Q: What is the target, and where does the binder sit on it?

A: It is phosphinothricin acetyltransferase from Alkalihalobacillus. The binder, an antibody Fv, covers a site made of helices, strands and loops, where hydrophobic and charged side chains mix.

Q: Here is the target sequence: MMYNIRQMIRSDWNEVKEIYRLGIETGNATFEKEVPSYESFVSNAVLECTLVATDEAGIQGWCKLNKSSNRYVYRGLGEVSTYVHPREKGKGLGDLLVHTLTQTSEENGFWTLSAGIFPENVASIKLHSKHGFEEVGVRKRVGQMQNGQWRDVILFERRSGRVGV

And here is the starting design: VH: EVQLVQSGAEVKKPGSSVKVSCKASGGKKIVLTISWVRQAPGQGLEWMGAINIYFEVTNYAQKFQGRVTITADESTSTAYMELSSLRSEDTAVYYCARKMGYTQGLAYWGQGTLVTVSS VL: NFMLTQPHSVSESPGKTVTISCTRSSGSIDDSAVQWYQQRPGSAPTTVIYENNKRPSGVPDRFSGSIDSSSNSASLTISGLKTEDEADYYCQSYDGSLNTFVFGGGTKLTVL

Computed backbone of the complex, before any changes:
Amino acid sequence: MMYNIRQMIRSDWNEVKEIYRLGIETGNATFEKEVPSYESFVSNAVLECTLVATDEAGIQGWCKLNKSSNRYVYRGLGEVSTYVHPREKGKGLGDLLVHTLTQTSEENGFWTLSAGIFPENVASIKLHSKHGFEEVGVRKRVGQMQNGQWRDVILFERRSGRVGV
Amino acid sequence: EVQLVQSGAEVKKPGSSVKVSCKASGGKKIVLTISWVRQAPGQGLEWMGAINIYFEVTNYAQKFQGRVTITADESTSTAYMELSSLRSEDTAVYYCARKMGYTQGLAYWGQGTLVTVSS
Amino acid sequence: NFMLTQPHSVSESPGKTVTISCTRSSGSIDDSAVQWYQQRPGSAPTTVIYENNKRPSGVPDRFSGSIDSSSNSASLTISGLKTEDEADYYCQSYDGSLNTFVFGGGTKLTVL
């Protein structure tokens, strides 16, 4: 395995930001039109579940768990974001990131992970399904892209068999 | 085993500043949030603020806003608390404490650092 | 922005049960988890209860925590009271609107 997964630190932000920007440019990863500020990025993050993947060339991918609610009863719910640098596609990095994030989330008491995925992002659908995420439903025309296009979002969830059982 | 080791006792004059260190050791290198809590003689525990060492995210209690600065050195896993414009009322034992993962509890406490403010 | 109120002192005989209250002044006690710390003279605090009712490893099961939503309070209960339980006890919760920790004023437990 050529990649090392570790928790993100502040000095990683410029590399994380660039990978995020490249994901936004695909038009199939997120509704965001611009990379958020560092402050915005960390404000909703579960910092313990914010990871980077490194090799000898630097950071090649990242993943993050976002809090789904400020309510205590939902403290075990998190929303997954996973980004792989385009030059590293097809090398199993997405699998490694989702696997590691899932384990780290359970170690931190998370019992349900969710992901909102565009139907057009077939690679992401396959990735999450492979790691135990199941389709809950389709949110039809739930968001509008900057160019005015309405997009469906497929809601996926993974329920831990170890936490909250 | 996680340990938090603090710098030694200090005697300071009114109007000066003090900087107390807290080095985390043992356990795996992970996201660390260190809180600072003080206790004046015969008094209760008072939360001052916290820092996440690796993300450099800080929060301060309103009472100390403007007088306290909490910093960290991620390479040494050390947090620092600096309190300025010291008064006799700032005489206290200053503790650092580590959060229990992402929970809102403090699991590990340093040994405490006595800061005495006297003329 | 809320306060946590504890009795200043409580006392009870060895072998008996004592309960220490922690009442939240505004907002709901259910909004955040409550922790309890024990502090013996000259020592740093140690955690005896976290997340309302969980015990860290090494804390005896005679220590228990509970929440009462109707009185907006948390309680620490110590059964089978021993002389070694004589200490100061603090409750603590989290103010999500300010991202700050809030400690109760502390309760001195005397074992007679």
């Amino acid at each position: 395995m050529m990649y090392n997964i570790r928790q993100m630190i502040r000095s990683d932000w410029n590399e994380v930001k660039e990978i995020y920007r490249l994901g936004i440019e695909t038009g199939n990863a997120t509704f965001e039109k611009e990379v958020p500020s560092y402050e915005s990025f960390v404000s909703n993050a579960v910092l313990e579940c914010t990871l980077v993947a490194t090799d000898e060339a630097g950071i090649q991918g990242w993943c993050k768990l976002n809090k789904s609610s400020n309510r205590y009863v939902y403290r075990g719910l998190g929303e997954v974001s996973t980004y792989v640098h385009p030059r590293e596609k097809g090398k199993g990095l997405g699998d490694l990131l989702v696997h590691t994030l899932t384990q780290t989330s359970e170690e931190n008491g998370f019992w349900t992970l969710s992901a909102g995925i565009f139907p057009e992002n077939v690679a992401s659908i396959k990735l999450h399904s492979k790691h135990g995420f199941e389709e809950v439903g389709v949110r039809k025309r739930v968001g509008q892209m900057q160019n005015g296009q309405w997009r469906d979002v497929i809601l996926f969830e993974r329920r831990s068999g170890r936490v909250g059982v | 085993e996680v340990q938090l080791v603090q710098s030694g006792a200090e005697v300071k004059k009114p109007g000066s500043s003090v900087k107390v260190s807290c080095k985390a050791s043992g356990g795996k290198k992970i996201v660390l949030t260190i809180s600072w809590v003080r206790q004046a003689p015969g008094q209760g525990l008072e939360w001052m603020g916290a820092i996440n060492i690796y993300f450099e995210v800080t929060n301060y209690a309103q009472k100390f806003q403007g007088r306290v600065t909490i910093t960290a050195d991620e390479s040494t896993s050390t947090a620092y608390m600096e309190l300025s414009s010291l008064r006799s009322e700032d005489t206290a034992v200053y503790y650092c404490a580590r959060k229990m993962g992402y929970t809102q509890g403090l699991a590990y406490w340093g040994q405490g650092t006595l800061v005495t403010v006297s003329s | 922005n809320f306060m946590l109120t504890q009795p200043h002192s409580v006392s009870e005989s060895p072998g008996k049960t004592v309960t220490i209250s922690c009442t939240r002044s505004s907002g709901s006690i259910d909004d955040s988890a409550v922790q309890w710390y024990q502090q013996r003279p000259g020592s740093a605090p140690t955690t005896v209860i976290y997340e309302n009712n969980k015990r860290p490893s090494g804390v005896p099961d005679r220590f228990s925590g509970s929440i009462d939503s109707s009185s907006n309070s948390a309680s620490l209960t110590i059964s089978g009271l021993k002389t070694e339980d004589e200490a100061d006890y603090y409750c603590q919760s989290y103010d999500g609107s300010l991202n700050t920790f809030v400690f109760g004023g502390g309760t001195k437990l005397t074992v007679l």

How do the two meet?

A: I number each chain sequentially, marking heavy-chain residues H: and light-chain residues L:, with no prefix for the target. CDR-H1 lies against Q7, L47 and E48. CDR-H2 covers M8, I9, R10, Y38, V42, L47 and T50. CDR-H3 reaches E48, N108 and F110, and CDR-L1 meets Y72. All structures and binding effects here are computed, not measured in a laboratory.

Q: Does the first candidate, H:Y102→N in CDR-H3, make the binder less effective?

A: No, it is predicted to be about equally effective, and the start remains the working design. The tyrosine rests against E48, N108 and F110, whereas asparagine hydrogen-bonds to the backbone of N108. That bond may offset the lost packing.

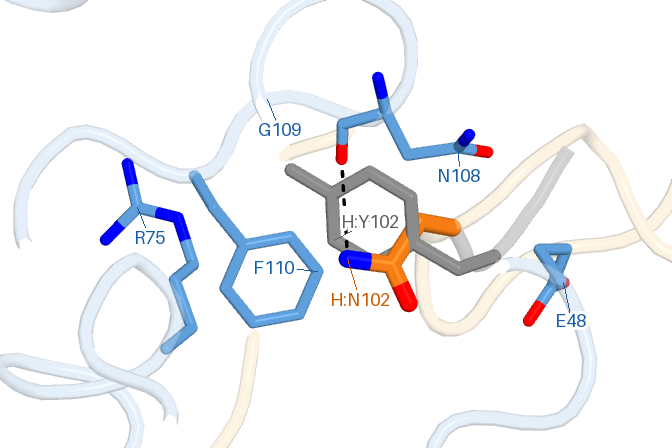
H:Y102→N is shown with the old side chain in gray, the new one in orange, and target residues including E48, N108 and F110 in blue. The close-ups each come from a single predicted structure, whose polar contacts are dashed; some don't hold up in repeat predictions, and the text doesn't count them.

Q: Does H:V31→A in CDR-H1 leave affinity intact?

A: Predicted affinity actually increases, so this becomes the working design. Valine lies against Q7, L47 and E48. Alanine keeps the E48 contact and the backbone hydrogen bond to Q7. Since less packing does better, the branched side chain may be slightly too bulky here.

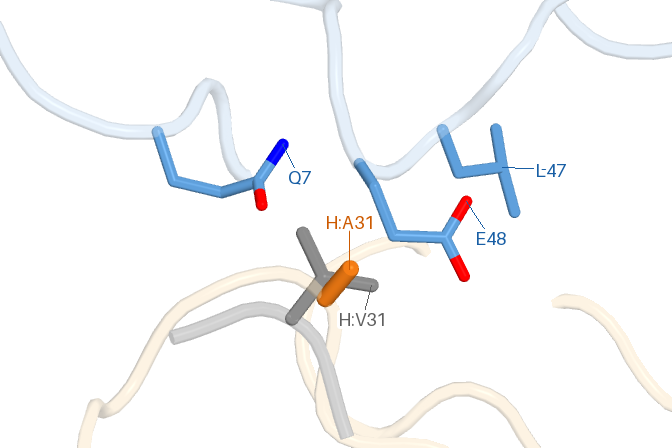
H:V31→A is shown with target residues Q7, L47 and E48.

Q: Does the binder do better with H:I30→T next door?

A: Yes, modelled binding is better, and the mutation is carried forward. Isoleucine contacts Q7 and E48, while threonine only grazes Q7. No new bond explains the gain, though a smaller, more polar residue plausibly suits these polar neighbors.

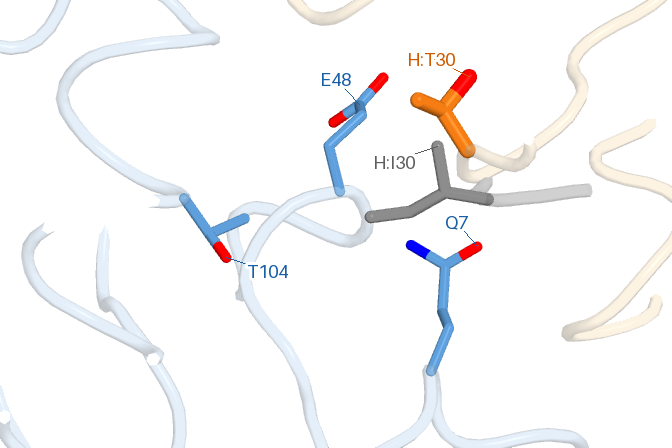
H:I30→T is shown with target residues Q7, E48 and T104.

Q: Does H:Y102→S render the binder less effective?

A: Yes, it is predicted to be less effective, so tyrosine stays. In the current working design, H:Y102 contacts V46, E48, K67, N108 and F110, with a backbone hydrogen bond to N108. Serine engages only N108, touching it and bonding to its backbone. The ring now covers more of the target than when asparagine replaced it, which may be why losing it matters here.

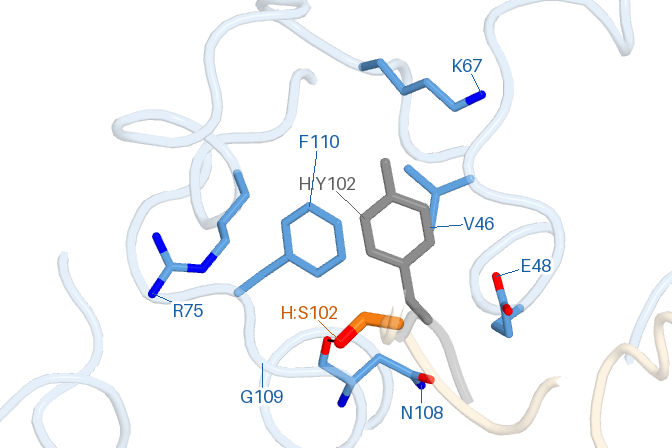
H:Y102→S is shown with target residues including V46, E48, K67, N108 and F110.

Q: Is affinity preserved with L:A33→L in CDR-L1?

A: No, computed affinity drops, and alanine is kept. Both side chains rest against Y72, so the contacts alone do not explain it. Leucine may be too large to sit comfortably beside the ring.

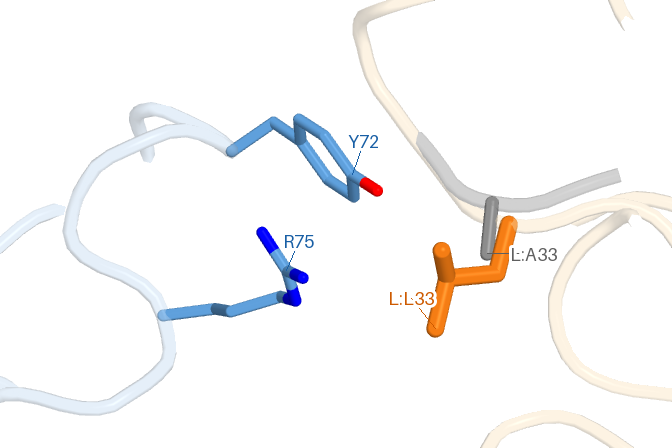
L:A33→L is shown with target residues Y72 and R75.

Q: Does L:A33→F give better binding?

A: No, predicted binding is far worse, and the working design stands. Alanine fits against Y72, but with phenylalanine the complex cannot be placed reliably, so its contacts are unknown. Together with leucine, this suggests there is room only for a small side chain.

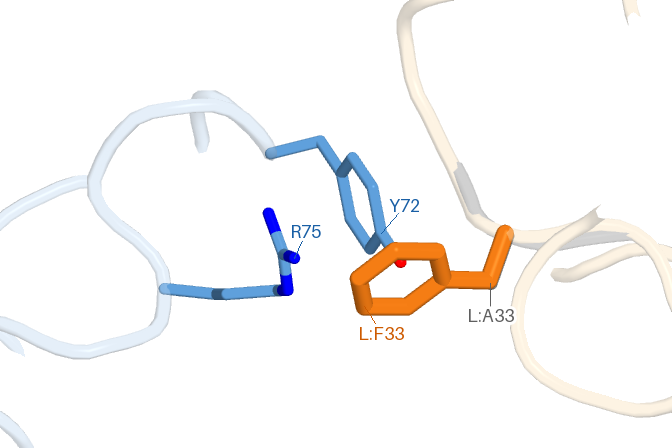
L:A33→F is laid onto the earlier design's pose, beside target residues Y72 and R75.

Q: Does H:Y102→P make the binder less effective?

A: Yes, according to the prediction, so it is set aside. Proline still touches V46, E48 and F110 but gives up K67 and N108. Elsewhere, L:D31 gains a backbone-to-backbone hydrogen bond with Y72, while H:K99 loses its salt bridge to E48. Proline's constrained backbone may reshape CDR-H3.

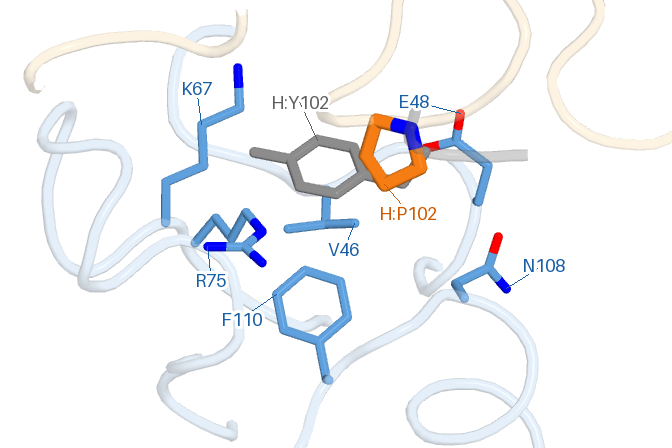
H:Y102→P is shown with target residues including V46, E48, K67, N108 and F110.

Q: Does L:D31→Y in CDR-L1 leave affinity intact?

A: No, expected affinity falls, so aspartate remains. It only brushes N70 and Y72, whereas the tyrosine's backbone hydrogen-bonds to that of Y72. However, H:Y102 loses its backbone bond to N108, so the light chain's gain may come at the heavy chain's expense.

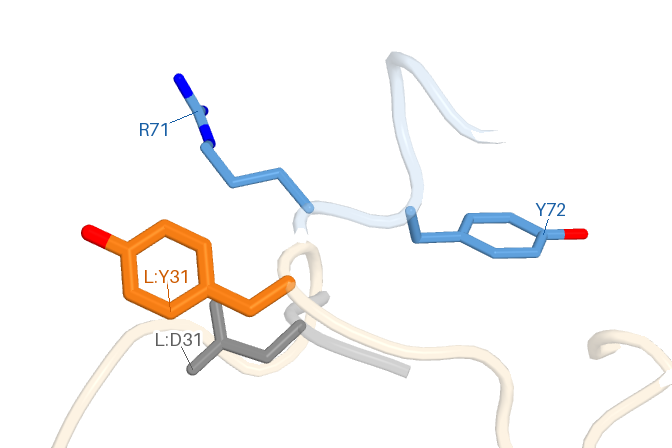
L:D31→Y is shown with target residues R71 and Y72.

Q: Is binding better with the neighboring mutation L:S32→D?

A: No, it is modelled as worse, and serine stays. Both residues make only glancing contact with Y72, which explains little. The backbone bond from H:Y102 to N108 disappears again, hinting that changes in CDR-L1 can shift the seating of CDR-H3.

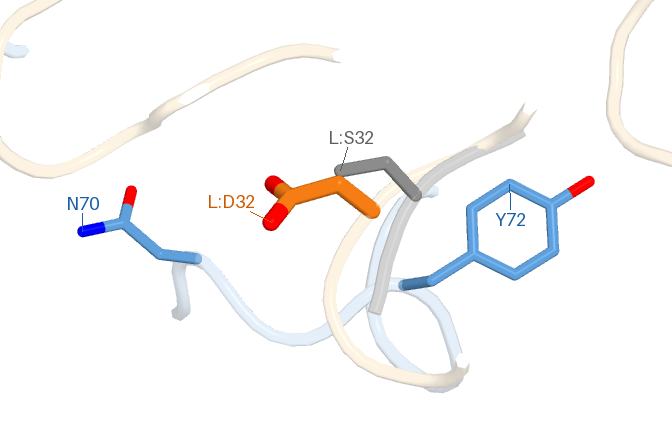
L:S32→D is shown with target residues N70 and Y72.

Q: Does H:N52→F in CDR-H2 render the binder less effective?

A: Yes, it is predicted to be far less effective, so asparagine is retained. Either residue lies against L47, and the contacts do not account for so large a loss. Phenylalanine would ordinarily suit a leucine, but it may lack room here.

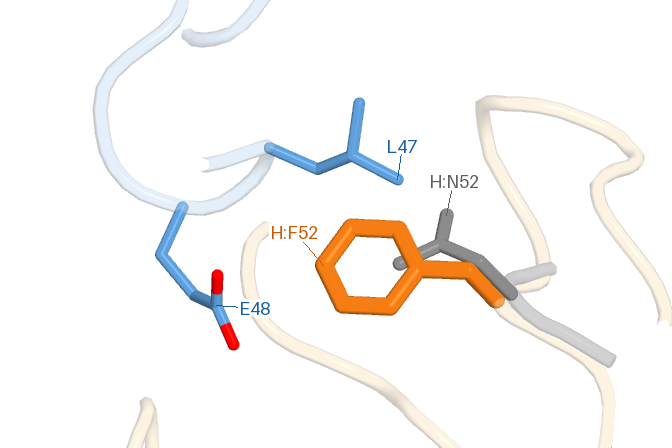
H:N52→F is shown with target residues L47 and E48.

Q: Does affinity hold up with H:Y54→R, in the same loop?

A: No, computed affinity drops, and the working design is unchanged. Arginine keeps the tyrosine's contact with I9 and its backbone-to-backbone bond with R10, and adds hydrogen bonds to Q7. It also brings a positive charge close to R6, while H:Y102 loses its bond and packing with N108. Those costs seem to outweigh the added bonds.

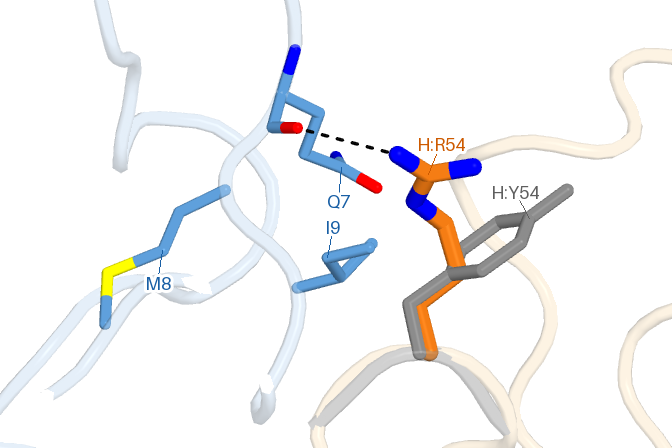
H:Y54→R is shown with target residues Q7, M8 and I9.

Q: Does the binder do better with H:G101→H in CDR-H3?

A: No, it is predicted to bind far worse, so glycine stays. Glycine skims E48 and N108, and histidine skims only N108. The light chain gains contacts: L:D31 and L:E51 hydrogen-bond to Y72, and L:E51 forms a salt bridge with R75. But H:K99 loses its salt bridge to E48, and H:Y102 its backbone bond to N108. Glycine probably allows the loop shape that positions both.

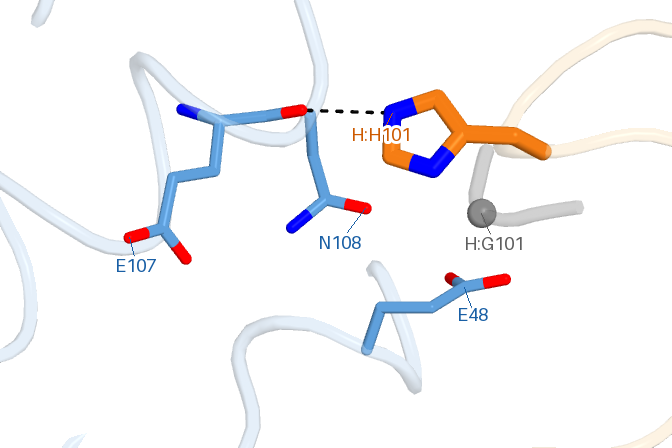
H:G101→H is shown with target residues E48, E107 and N108.

Q: Does H:N52→D make the binder less effective?

A: Yes, far less effective in the prediction, and it is not kept. Asparagine sits against L47, while the aspartate candidate yields no trustworthy arrangement of the complex. The two are nearly the same size, so a charge near hydrophobic L47 and acidic E48 may be the trouble. Given the phenylalanine result, this position seems to need something both compact and neutral.

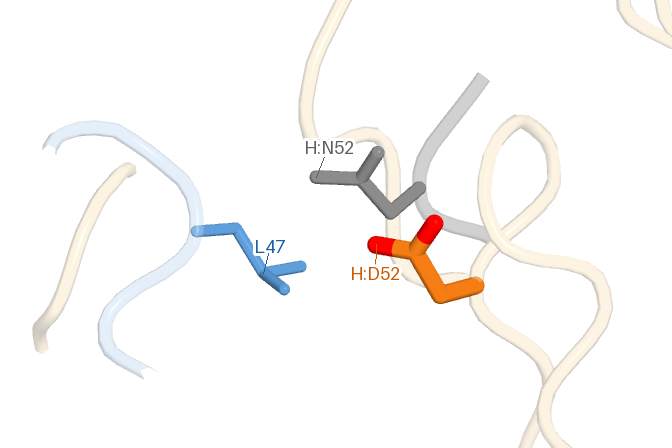
H:N52→D is shown with target residue L47.

Q: Does H:Y54→G leave affinity intact?

A: Predicted affinity actually rises, and glycine joins the working design. The contact with I9 goes, but the backbone-to-backbone bond with R10 survives. H:V57 now reaches L47, while H:A31 gives up an L47 contact it has in the preceding design. The backbone appears to be what counts here, and glycine may let the loop settle better than tyrosine or arginine does.

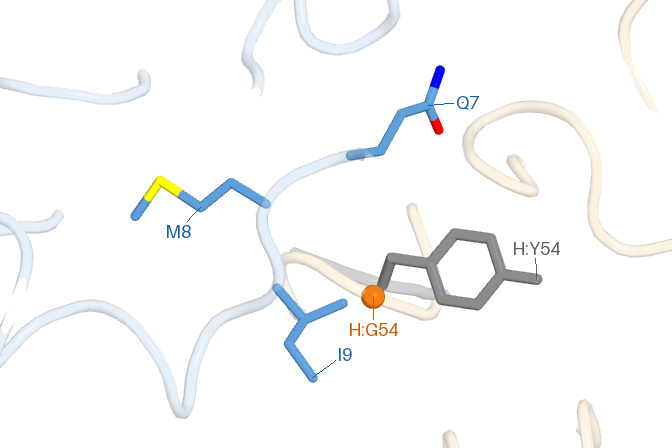
H:Y54→G is shown with target residues Q7, M8 and I9.

Q: Is binding better with L:S32→K?

A: No, modelled binding is worse, so serine is kept. Serine hardly reaches Y72, while lysine hydrogen-bonds to the backbone of N70, and L:D31 gains a backbone-to-backbone bond with Y72. Meanwhile H:V57 loses L47. Once more, added light-chain bonds may be displacing a more useful heavy-chain contact.

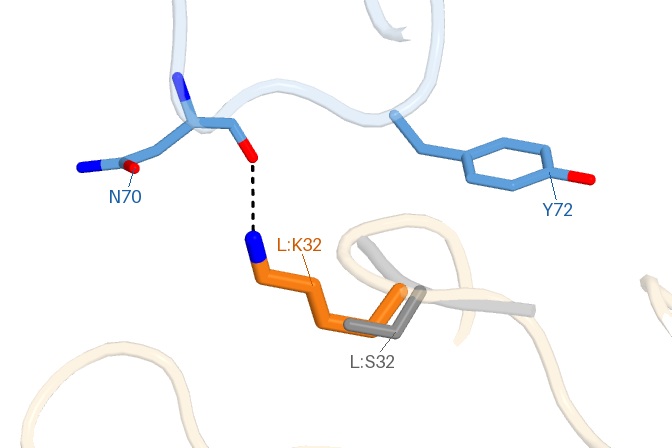
L:S32→K is shown with target residues N70 and Y72.

Q: Which candidate ranks best overall?

A: The one combining H:I30→T, H:V31→A and H:Y54→G. It is predicted to bind far better than the start, with a confidently modelled interface.

Its sequence is: VH: EVQLVQSGAEVKKPGSSVKVSCKASGGKKTALTISWVRQAPGQGLEWMGAINIGFEVTNYAQKFQGRVTITADESTSTAYMELSSLRSEDTAVYYCARKMGYTQGLAYWGQGTLVTVSS VL: NFMLTQPHSVSESPGKTVTISCTRSSGSIDDSAVQWYQQRPGSAPTTVIYENNKRPSGVPDRFSGSIDSSSNSASLTISGLKTEDEADYYCQSYDGSLNTFVFGGGTKLTVL

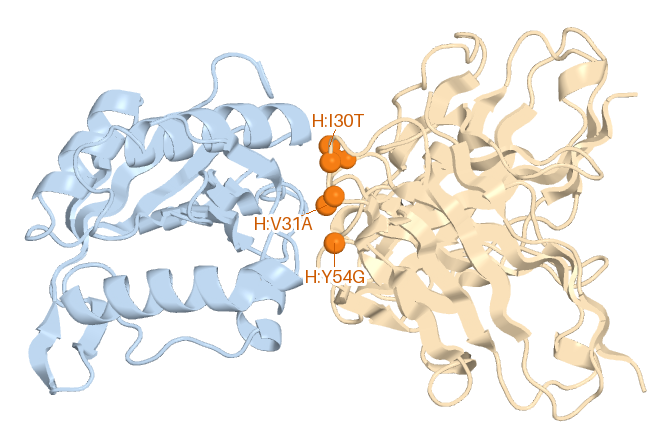
The whole final complex is shown with the target in pale blue, the binder in pale orange, and side chains that differ from the start as orange spheres.

Q: So what does this target want from a binder?

A: The predictions favor an interface carried by the heavy chain. In CDR-H2, aromatic H:F55 lies against M8, V42, L47 and T50 and makes a backbone hydrogen bond to Y38, hydrophobic H:V57 meets V42 and L47, and H:E56 rests on R10. In CDR-H3, positively charged H:K99 pairs with E48. No candidate varies these positions, so their roles are inferred from contacts alone.

Among the varied positions, the predictions favor a broad tyrosine at H:102, although asparagine is tolerated in the starting design. They also favor glycine at H:54 and H:101, compact, neutral asparagine at H:52, and small residues at H:30, H:31 and L:33. They argue against bulk at H:52, H:101 or L:33, negative charge at H:52, positive charge near R6, and extra light-chain bonds around N70 and Y72 that come with lost heavy-chain contacts to L47, E48 or N108.